A broad face of β-strands, rich in aromatic and aliphatic side chains, poses a problem of fit: a helical binder has to cover the greasy surface while accommodating the polar groups within it and the charges at its rim. The face here belongs to a DUF3575 domain-containing protein from Chitinophagaceae. All structures and binding effects below are computed predictions, not experimental findings.

The target sequence is: MKRIILLTIIIGFITSSYGQTPRLETKLTSLTKLDLGLQGIGLTFEPRLCNTVTTDLSLGFGGGYNISEGLIEYQVFKPALYFSATPKYFYNLKKRINNGKTIQYNSGNYIGVRLKYNMPLYKKSDIIRNSILTNIHWGIQRVIGNHWTINSHVGVGYAHDIDYDFGTIYPAIDFKFSYIF

The starting binder is: NKKEKFIEEAGRIILAFLEFGIDYYDASSKGDDKEKEKVEKILDKSIEILSDLAIKAMFRLGFDDDDDAFEEFLDDFEKLSEDFLDFAKKILS

Computed backbone of the complex, before any changes:
């Protein structure tokens, strides 16, 4: 115990500003969530991977994507099943704690990467097809009340139509409400 | 308080989306293209509003992490949700 305390003091003096991230005293938690938002309705498991990283593993129903060379259109009325994984690096947890802000339900700001696989429920549509979307984004997660969070992100990504082998860069925008079980 | 108002308005919006989804399914099954088109316009507007909300949330909460920024976000949500509901009412009238 005394050796760990001494080592922490020495490391703190030498320093975090030149390429070391300080250890966080508080922890992100693993969450199970019901999502409602731009992506549609879904269930998300958000496990904690380390002190500053979670990932969202999501399965749900949302709109379909019509992807051409240089164009993408999201059509909320053309239902699709989606699966996504979104690792998130929370960069301001220590600052929030030091400023007396809650990190309940993983409230913070993050840089995230989303991989989304989108599968249309209708076989007849020639404009809504299987797609993979990936993006990098800047986002926020905030608790509201006792059981809810909001998430918002903006970023840039690449969307690929698997069936026709078309793709485009796209502006990534998302907003969702989540009920936390 | 504003957080309770936010939850109530989010609930109104969620219930409205469920209603629009049912209306879209009903219109599609009946072949009522006029009603289907109205619901499509409303749902397209919702994507625009949620996208605006996302951008405003990032401006309010992404750069600055104070209580005033969060209150301003809640005000933005209230305004955008009322604009959406007004648009939907106009289309359905």
């Amino acid at each position: 115990m005394k050796r760990i305390i001494l080592l922490t003091i020495i490391i703190g003096f030498i320093t975090s500003s030149y390429g070391q991230t300080p250890r966080l005293e508080t922890k992100l938690t693993s969450l199970t969530k019901l999502d409602l938002g731009l992506q549609g309705i879904g269930l998300t498991f958000e496990p904690r991977l380390c002190n500053t990283v979670t990932t969202d593993l999501s399965l749900g129903f949302g709109g379909g994507y019509n992807i051409s060379e240089g164009l993408i259109e999201y059509q909320v009325f053309k239902p699709a099943l989606y699966f996504s994984a979104t690792p998130k690096y929370f960069y301001n947890l220590k600052k929030r704690i030091n400023n007396g802000k809650t990190i309940q339900y993983n409230s913070g700001n993050y840089i995230g990467v989303r991989l989304k696989y989108n599968m249309p429920l209708y076989k007849k549509s020639d404009i809504i097809r299987n797609s993979i979307l990936t993006n990098i984004h800047w986002g926020i997660q905030r608790v509201i009340g006792n059981h809810w969070t909001i998430n918002s992100h903006v970023g840039v990504g690449y969307a690929h139509d698997i069936d026709y082998d078309f793709g485009t860069i796209y502006p990534a925008i998302d907003f969702k409400f989540s009920y936390i079980f | 308080n504003k957080k309770e108002k936010f939850i109530e308005e989010a609930g109104r919006i969620i219930l409205a989306f469920l209603e629009f989804g049912i209306d879209y399914y009903d219109a599609s099954s009946k072949g009522d293209d006029k009603e289907k088109e109205k619901v499509e316009k409303i749902l397209d507007k919702s994507i625009e509003i949620l996208s605006d909300l996302a951008i405003k949330a990032m401006f309010r909460l992404g750069f600055d992490d104070d209580d005033d920024a969060f209150e301003e976000f809640l005000d933005d949500f209230e305004k955008l949700s009322e604009d959406f509901l007004d648009f939907a009412k106009k289309i359905l009238s």

I mark target residues as such; all others belong to the 93-residue, three-helix binder. Helix 1 lies against target L36, I144, I150 and F177. Helix 2 runs from target F77 past L38 and F175 to W138, the following loop meets target R96 and R142, and helix 3 returns over target I150, F175 and F177. Each variant is made from the parent, meaning the best design so far.

A54→H replaces a helix 2 alanine whose backbone hydrogen-bonds to target S152. All told, the variant is predicted to bind more weakly. The histidine reaches the backbone of target H153 and rests on target I173 and F175, but M58 leaves target G139 and I140, and L61 loses its bond to target N109. Making room for the ring may cost more than it returns in this parent.

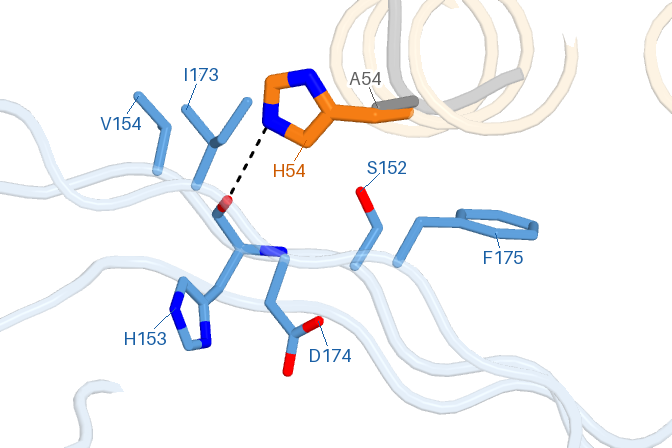
A54→H beside target S152, H153, I173 and F175, with the old side chain gray, the new one orange and target residues blue. Each close-up shows one of several predicted models, with close polar atoms joined by dashes; a bond that most other predictions lack is treated as absent in the text.

I55→V shortens a helix 2 side chain that only grazes target V154 and I173. Relative to the parent, modelled binding is essentially unchanged. Valine grazes the same pair, so the extra carbon probably does little, and the parent stays.

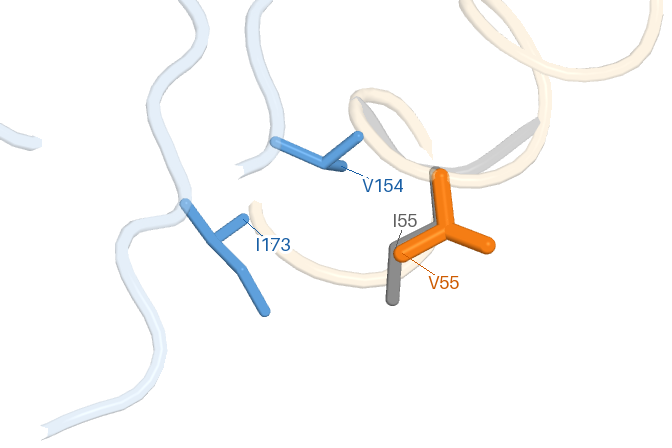
I55→V near target V154 and I173.

S51→A removes a hydroxyl from helix 2, just within reach of target L38 and I173. Predicted affinity turns out about the same. Alanine keeps those marginal contacts, suggesting that the hydroxyl matters little in this setting. The replacement is not kept.

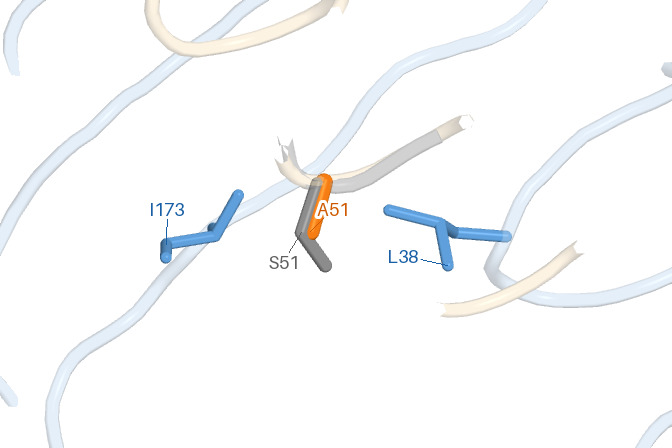
S51→A near target L38 and I173.

S51→A/A54→H/E71→D combines the replacements near target I173 and S152 with one in helix 3, where E71 has no steady partner. The combination is expected to bind more weakly. H54 hydrogen-bonds to target S152 and the backbone of target H153 and D174, while D71 stays clear of the interface. M58 again gives up packing, now on target V154 as well, which may offset the new bonds.

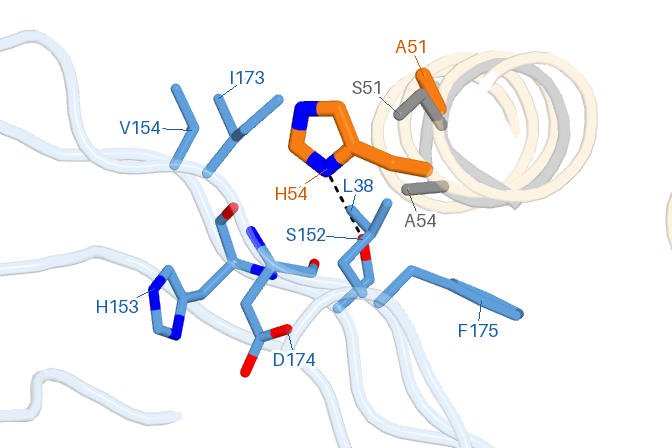
S51→A/A54→H among target L38, S152, H153, D174 and F175.

F77→L replaces the binder's helix 3 phenylalanine, which sits against target F177. Relative to the parent, computed binding deteriorates. Leucine still meets that residue, but presumably covers its ring less well than another aromatic does.

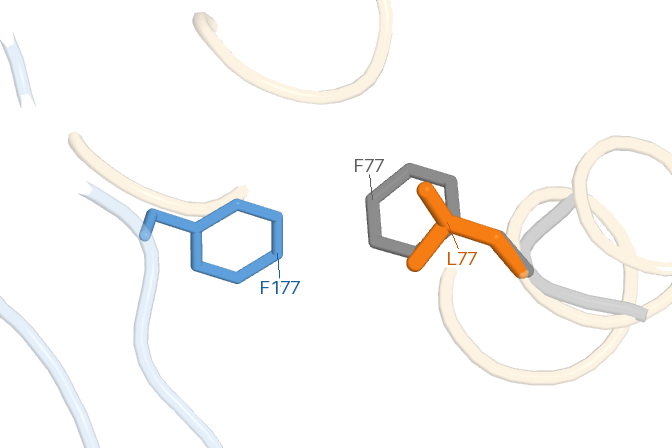
The binder's F77→L beside target F177.

L43→K/L50→D/D65→N alters helix 2 and the loop after it. L43 rests on target V76 and F77, L50 rests on target L38, and D65 forms salt bridges with target R96 and R142. Predicted affinity turns out far lower. The variant cannot be placed reliably, so its contacts are unknown. Putting charges on hydrophobic patches and neutralizing a salt-bridge partner could each do harm.

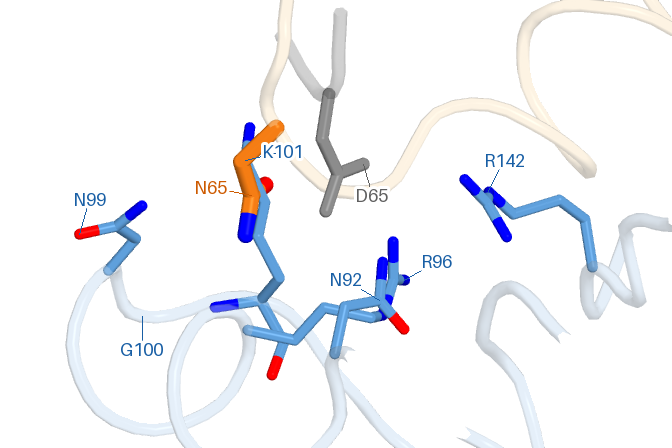
D65→N, with the variant laid onto the parent's pose, near target R96, K101 and R142.

F6→Y/A54→M/D67→E changes every helix. F6 lies on target I144, I150 and F177, A54 bonds to target S152, and D67 pairs with target K101. Overall, the variant is predicted to bind more weakly. The binder shifts, and although M54 spreads over target V154, I173, D174 and F175, Y6 has no lasting contact and E67 loses the salt bridge. Those losses plausibly outweigh the gain, though no single replacement can be blamed.

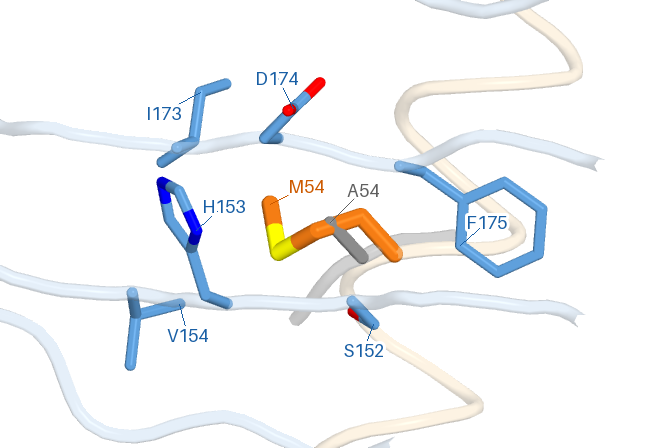
A54→M among target S152, V154, I173, D174 and F175.

I7→A/I13→M/I47→Q replaces three isoleucines. In helix 1, I7 touches target I144 and I13 has no steady partner; in helix 2, I47 lies against target L38 and Y74. Relative to the parent, predicted binding improves, and this variant becomes the parent. A7 meets target W148, M13 reaches target F177, and Q47 hydrogen-bonds to the backbone of target Y74. Nearby, K3 settles on target I144 and G145, and F6 trades target F177 for W148. Helix 1 seems better seated, but the credit belongs to the replacements as a set.

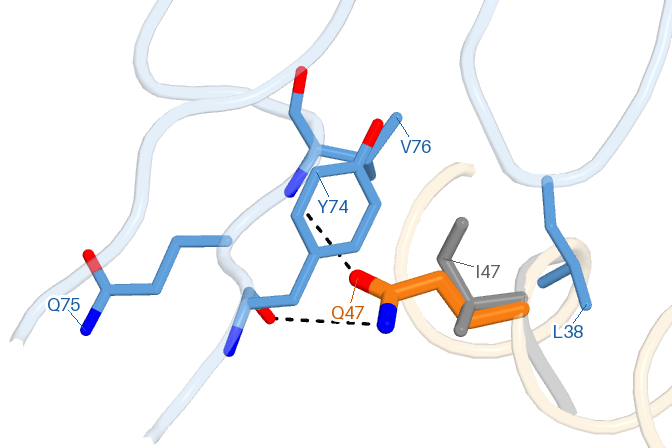
I47→Q near target L38, Y74, Q75 and V76.

S51→A returns in the new parent, where the serine still just brushes target L38 and I173. Computed affinity turns out lower. Alanine brushes the same residues, yet K3 leaves target I144, and F6 and A7 leave target W148. The local contacts do not explain why a previously neutral replacement now carries a cost.

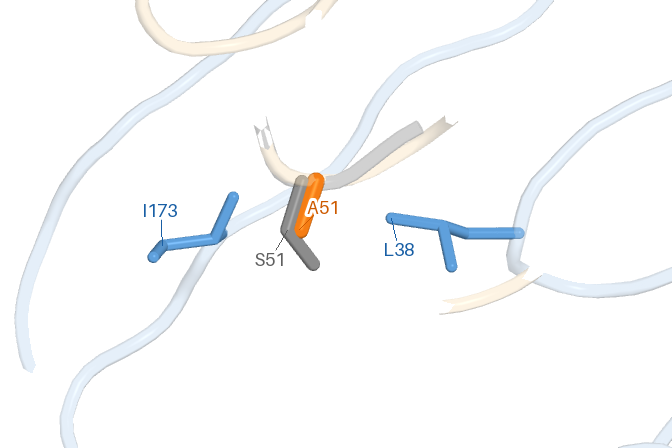
S51→A beside target L38 and I173.

D66→E lengthens a loop residue in glancing contact with target K101. The variant is modelled as binding more weakly. Glutamate engages that lysine no better, while K3 exchanges target I144 and G145 for Y18, and F6 loses target W148. The cost may lie in helix 1, though its link to the loop is unclear.

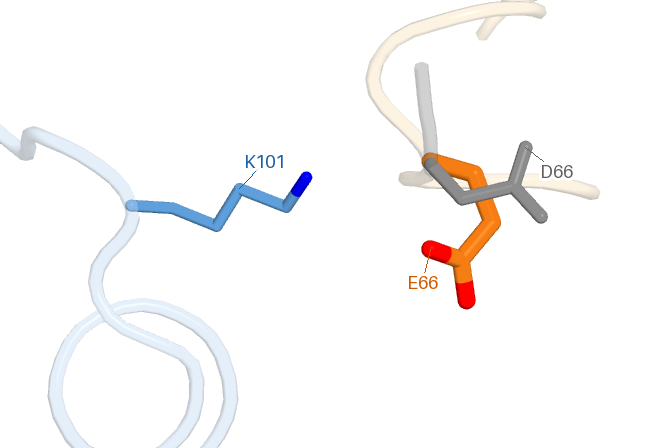
D66→E near target K101.

A57→L enlarges a helix 2 residue that rests on target F175. Against the parent, predicted binding deteriorates. Leucine instead contacts target I140, I150 and S152, and K3 and F6 lose their recently acquired contacts. The extra bulk may change how the helices sit on the sheet.

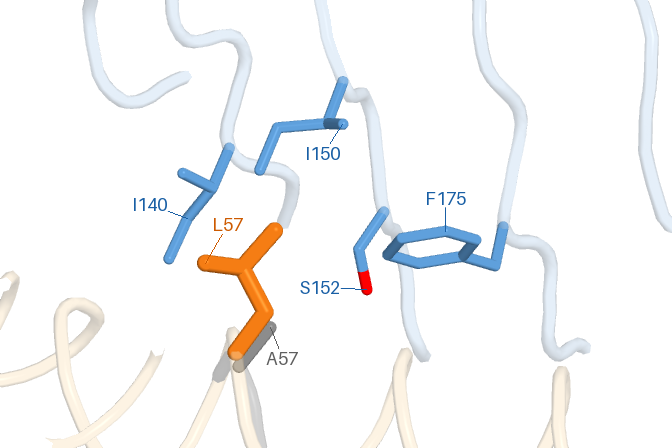
A57→L among target I140, I150, S152 and F175.

D44→A/A57→V/F77→Y replaces residues that lie against target F77, F175 and F177, respectively. Expected affinity comes out far lower. A44 loses touch with the target, V57 moves to target I140 and S152, and Y77 stays on target F177, while K3 and F6 again shed contacts. Lost packing, crowding at position 57 and a hydroxyl in greasy surroundings could all contribute.

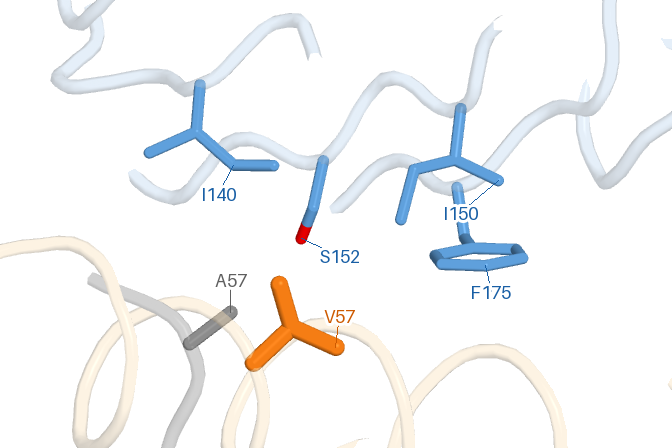
A57→V among target I140, I150, S152 and F175.

K3→R/L50→T/L53→R changes the lysine on target I144 and G145 and two helix 2 leucines on target F175, with L50 also covering target G37 and L38. All told, the variant is predicted to bind far more weakly. The binder moves: its R3 meets target Y18, T50 keeps only target L38, R53 finds no stable partner, and F6, A7 and A10 come off target W148. I suspect the loss of hydrophobic cover on target F175, though the replacements are not tested separately.

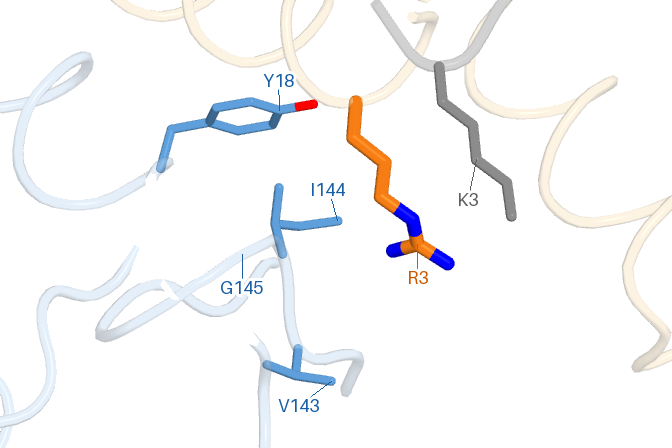
The binder's K3→R near target Y18, I144 and G145.

L43→I moves the branch point of a helix 2 side chain touching target F77. Relative to the parent, modelled binding holds about level. Isoleucine contacts both target V76 and F77, so either aliphatic shape seems to serve here. The parent keeps its leucine.

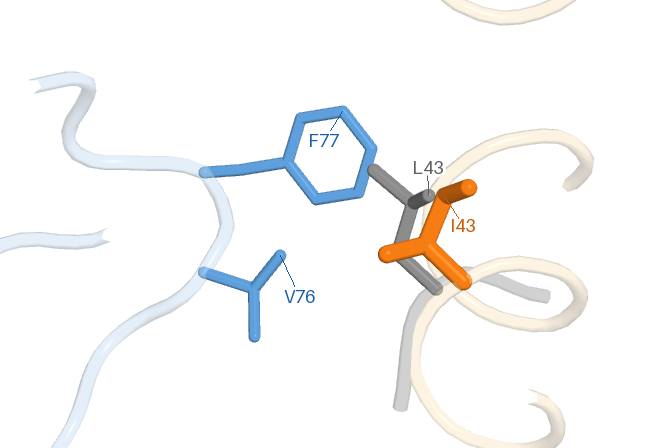
L43→I beside target V76 and F77.

F17→L/E40→Y/F77→I replaces a residue in each helix, in contact with target L36, F77 and F177, respectively. Predicted affinity turns out much lower. In a shifted pose, Y40 still meets target F77, but L17 hardly reaches target L36 and I77 has no steady contact. Shrinking both phenylalanines is a plausible cause, consistent with the earlier result for F77→L.

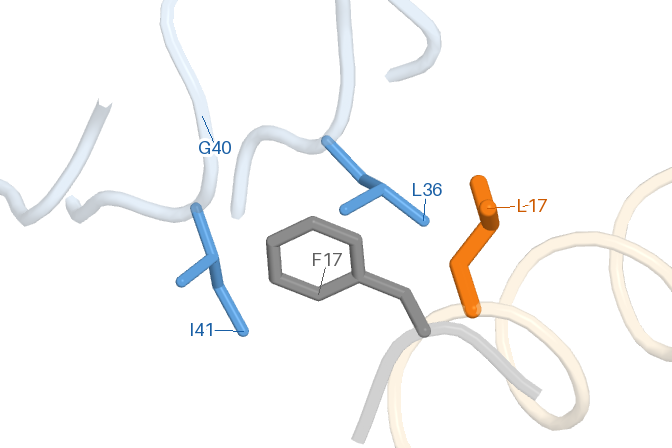
F17→L near target L36, G40 and I41.

Y24→M removes a helix 1 ring that leans on target F77. This variant is computed to bind more weakly. Methionine finds no lasting partner, and at the other end of the helix K3 and F6 lose contacts around target I144 and W148. The tyrosine may help hold the whole helix in place.

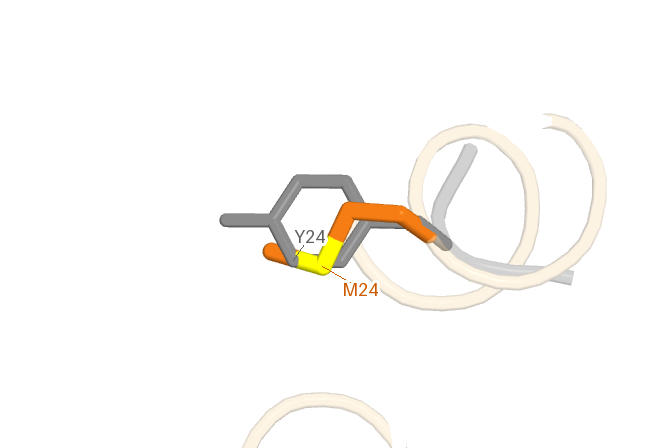
Y24→M, with no target residue close enough to be drawn.

A54→H is now made in the parent carrying A7, M13 and Q47, where A54 bonds through its backbone to target S152 and touches target I173 and F175. Relative to that parent, predicted binding improves, and the replacement is kept. Histidine preserves those contacts and adds hydrogen bonds to target S152 and the backbone of target D174. M58 gains target H153 but again loses target G139 and I140, and Q47 loses its bond to target Y74. Similar histidine bonds appeared in a variant predicted to be weaker, so they cannot be the whole explanation. The three earlier replacements may seat the binder so that the ring fits at less cost.

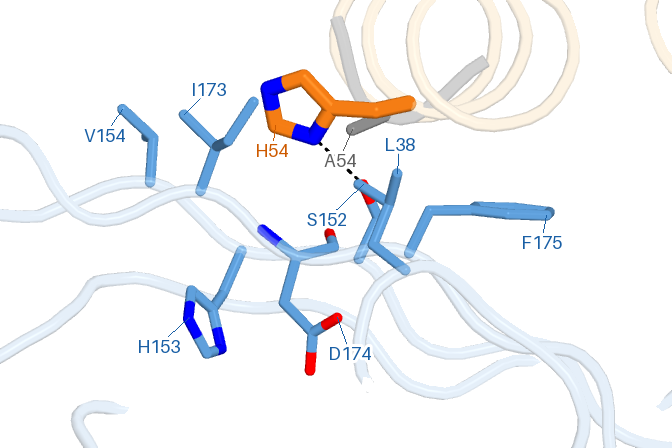
A54→H among target S152, H153, I173, D174 and F175.

The best design is therefore I7→A/I13→M/I47→Q/A54→H, with a confidently modelled interface and predicted binding far stronger than at the start.

Its sequence is: NKKEKFAEEAGRMILAFLEFGIDYYDASSKGDDKEKEKVEKILDKSQEILSDLHIKAMFRLGFDDDDDAFEEFLDDFEKLSEDFLDFAKKILS

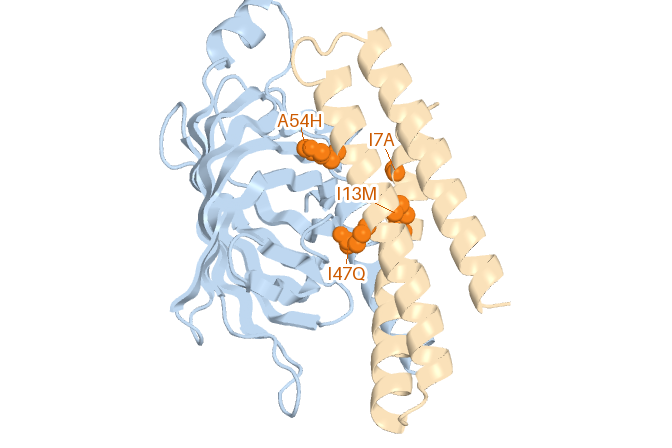
The final complex, with the target pale blue, the binder pale orange and the side chains that differ from the start as orange spheres.

The predictions favor a continuous hydrophobic cover over target W148, F175 and F177. Helix 1 supplies aromatic F6, small A7 and A10, and the larger nonpolar M13 and I14, with K3 beside target I144. Contact between F6 and target W148, once gained, disappears in every variant predicted to be weaker. Helix 2 supplies aliphatic L50 and L53 and a small A57, while helix 3 contributes F73 and F77, the latter preferred over leucine. L15, L18 and I22 also cover the target's N-terminal helix, though no variant tests them.

Polar side chains appear to suit places where they have partners: D65 among target R96, K101 and R142, and H54 at target S152 and D174, the histidine being favored only alongside A7, M13 and Q47. Positions 43 and 55 tolerate the conservative replacements tried, whereas S51 and D66 are best retained despite their slight contacts. The predictions argue against enlarging position 57, against giving up the rings at binder positions 24 and 77, and, on the evidence of combined replacements only, against polar or charged residues in place of the helix 2 leucines that cover the sheet.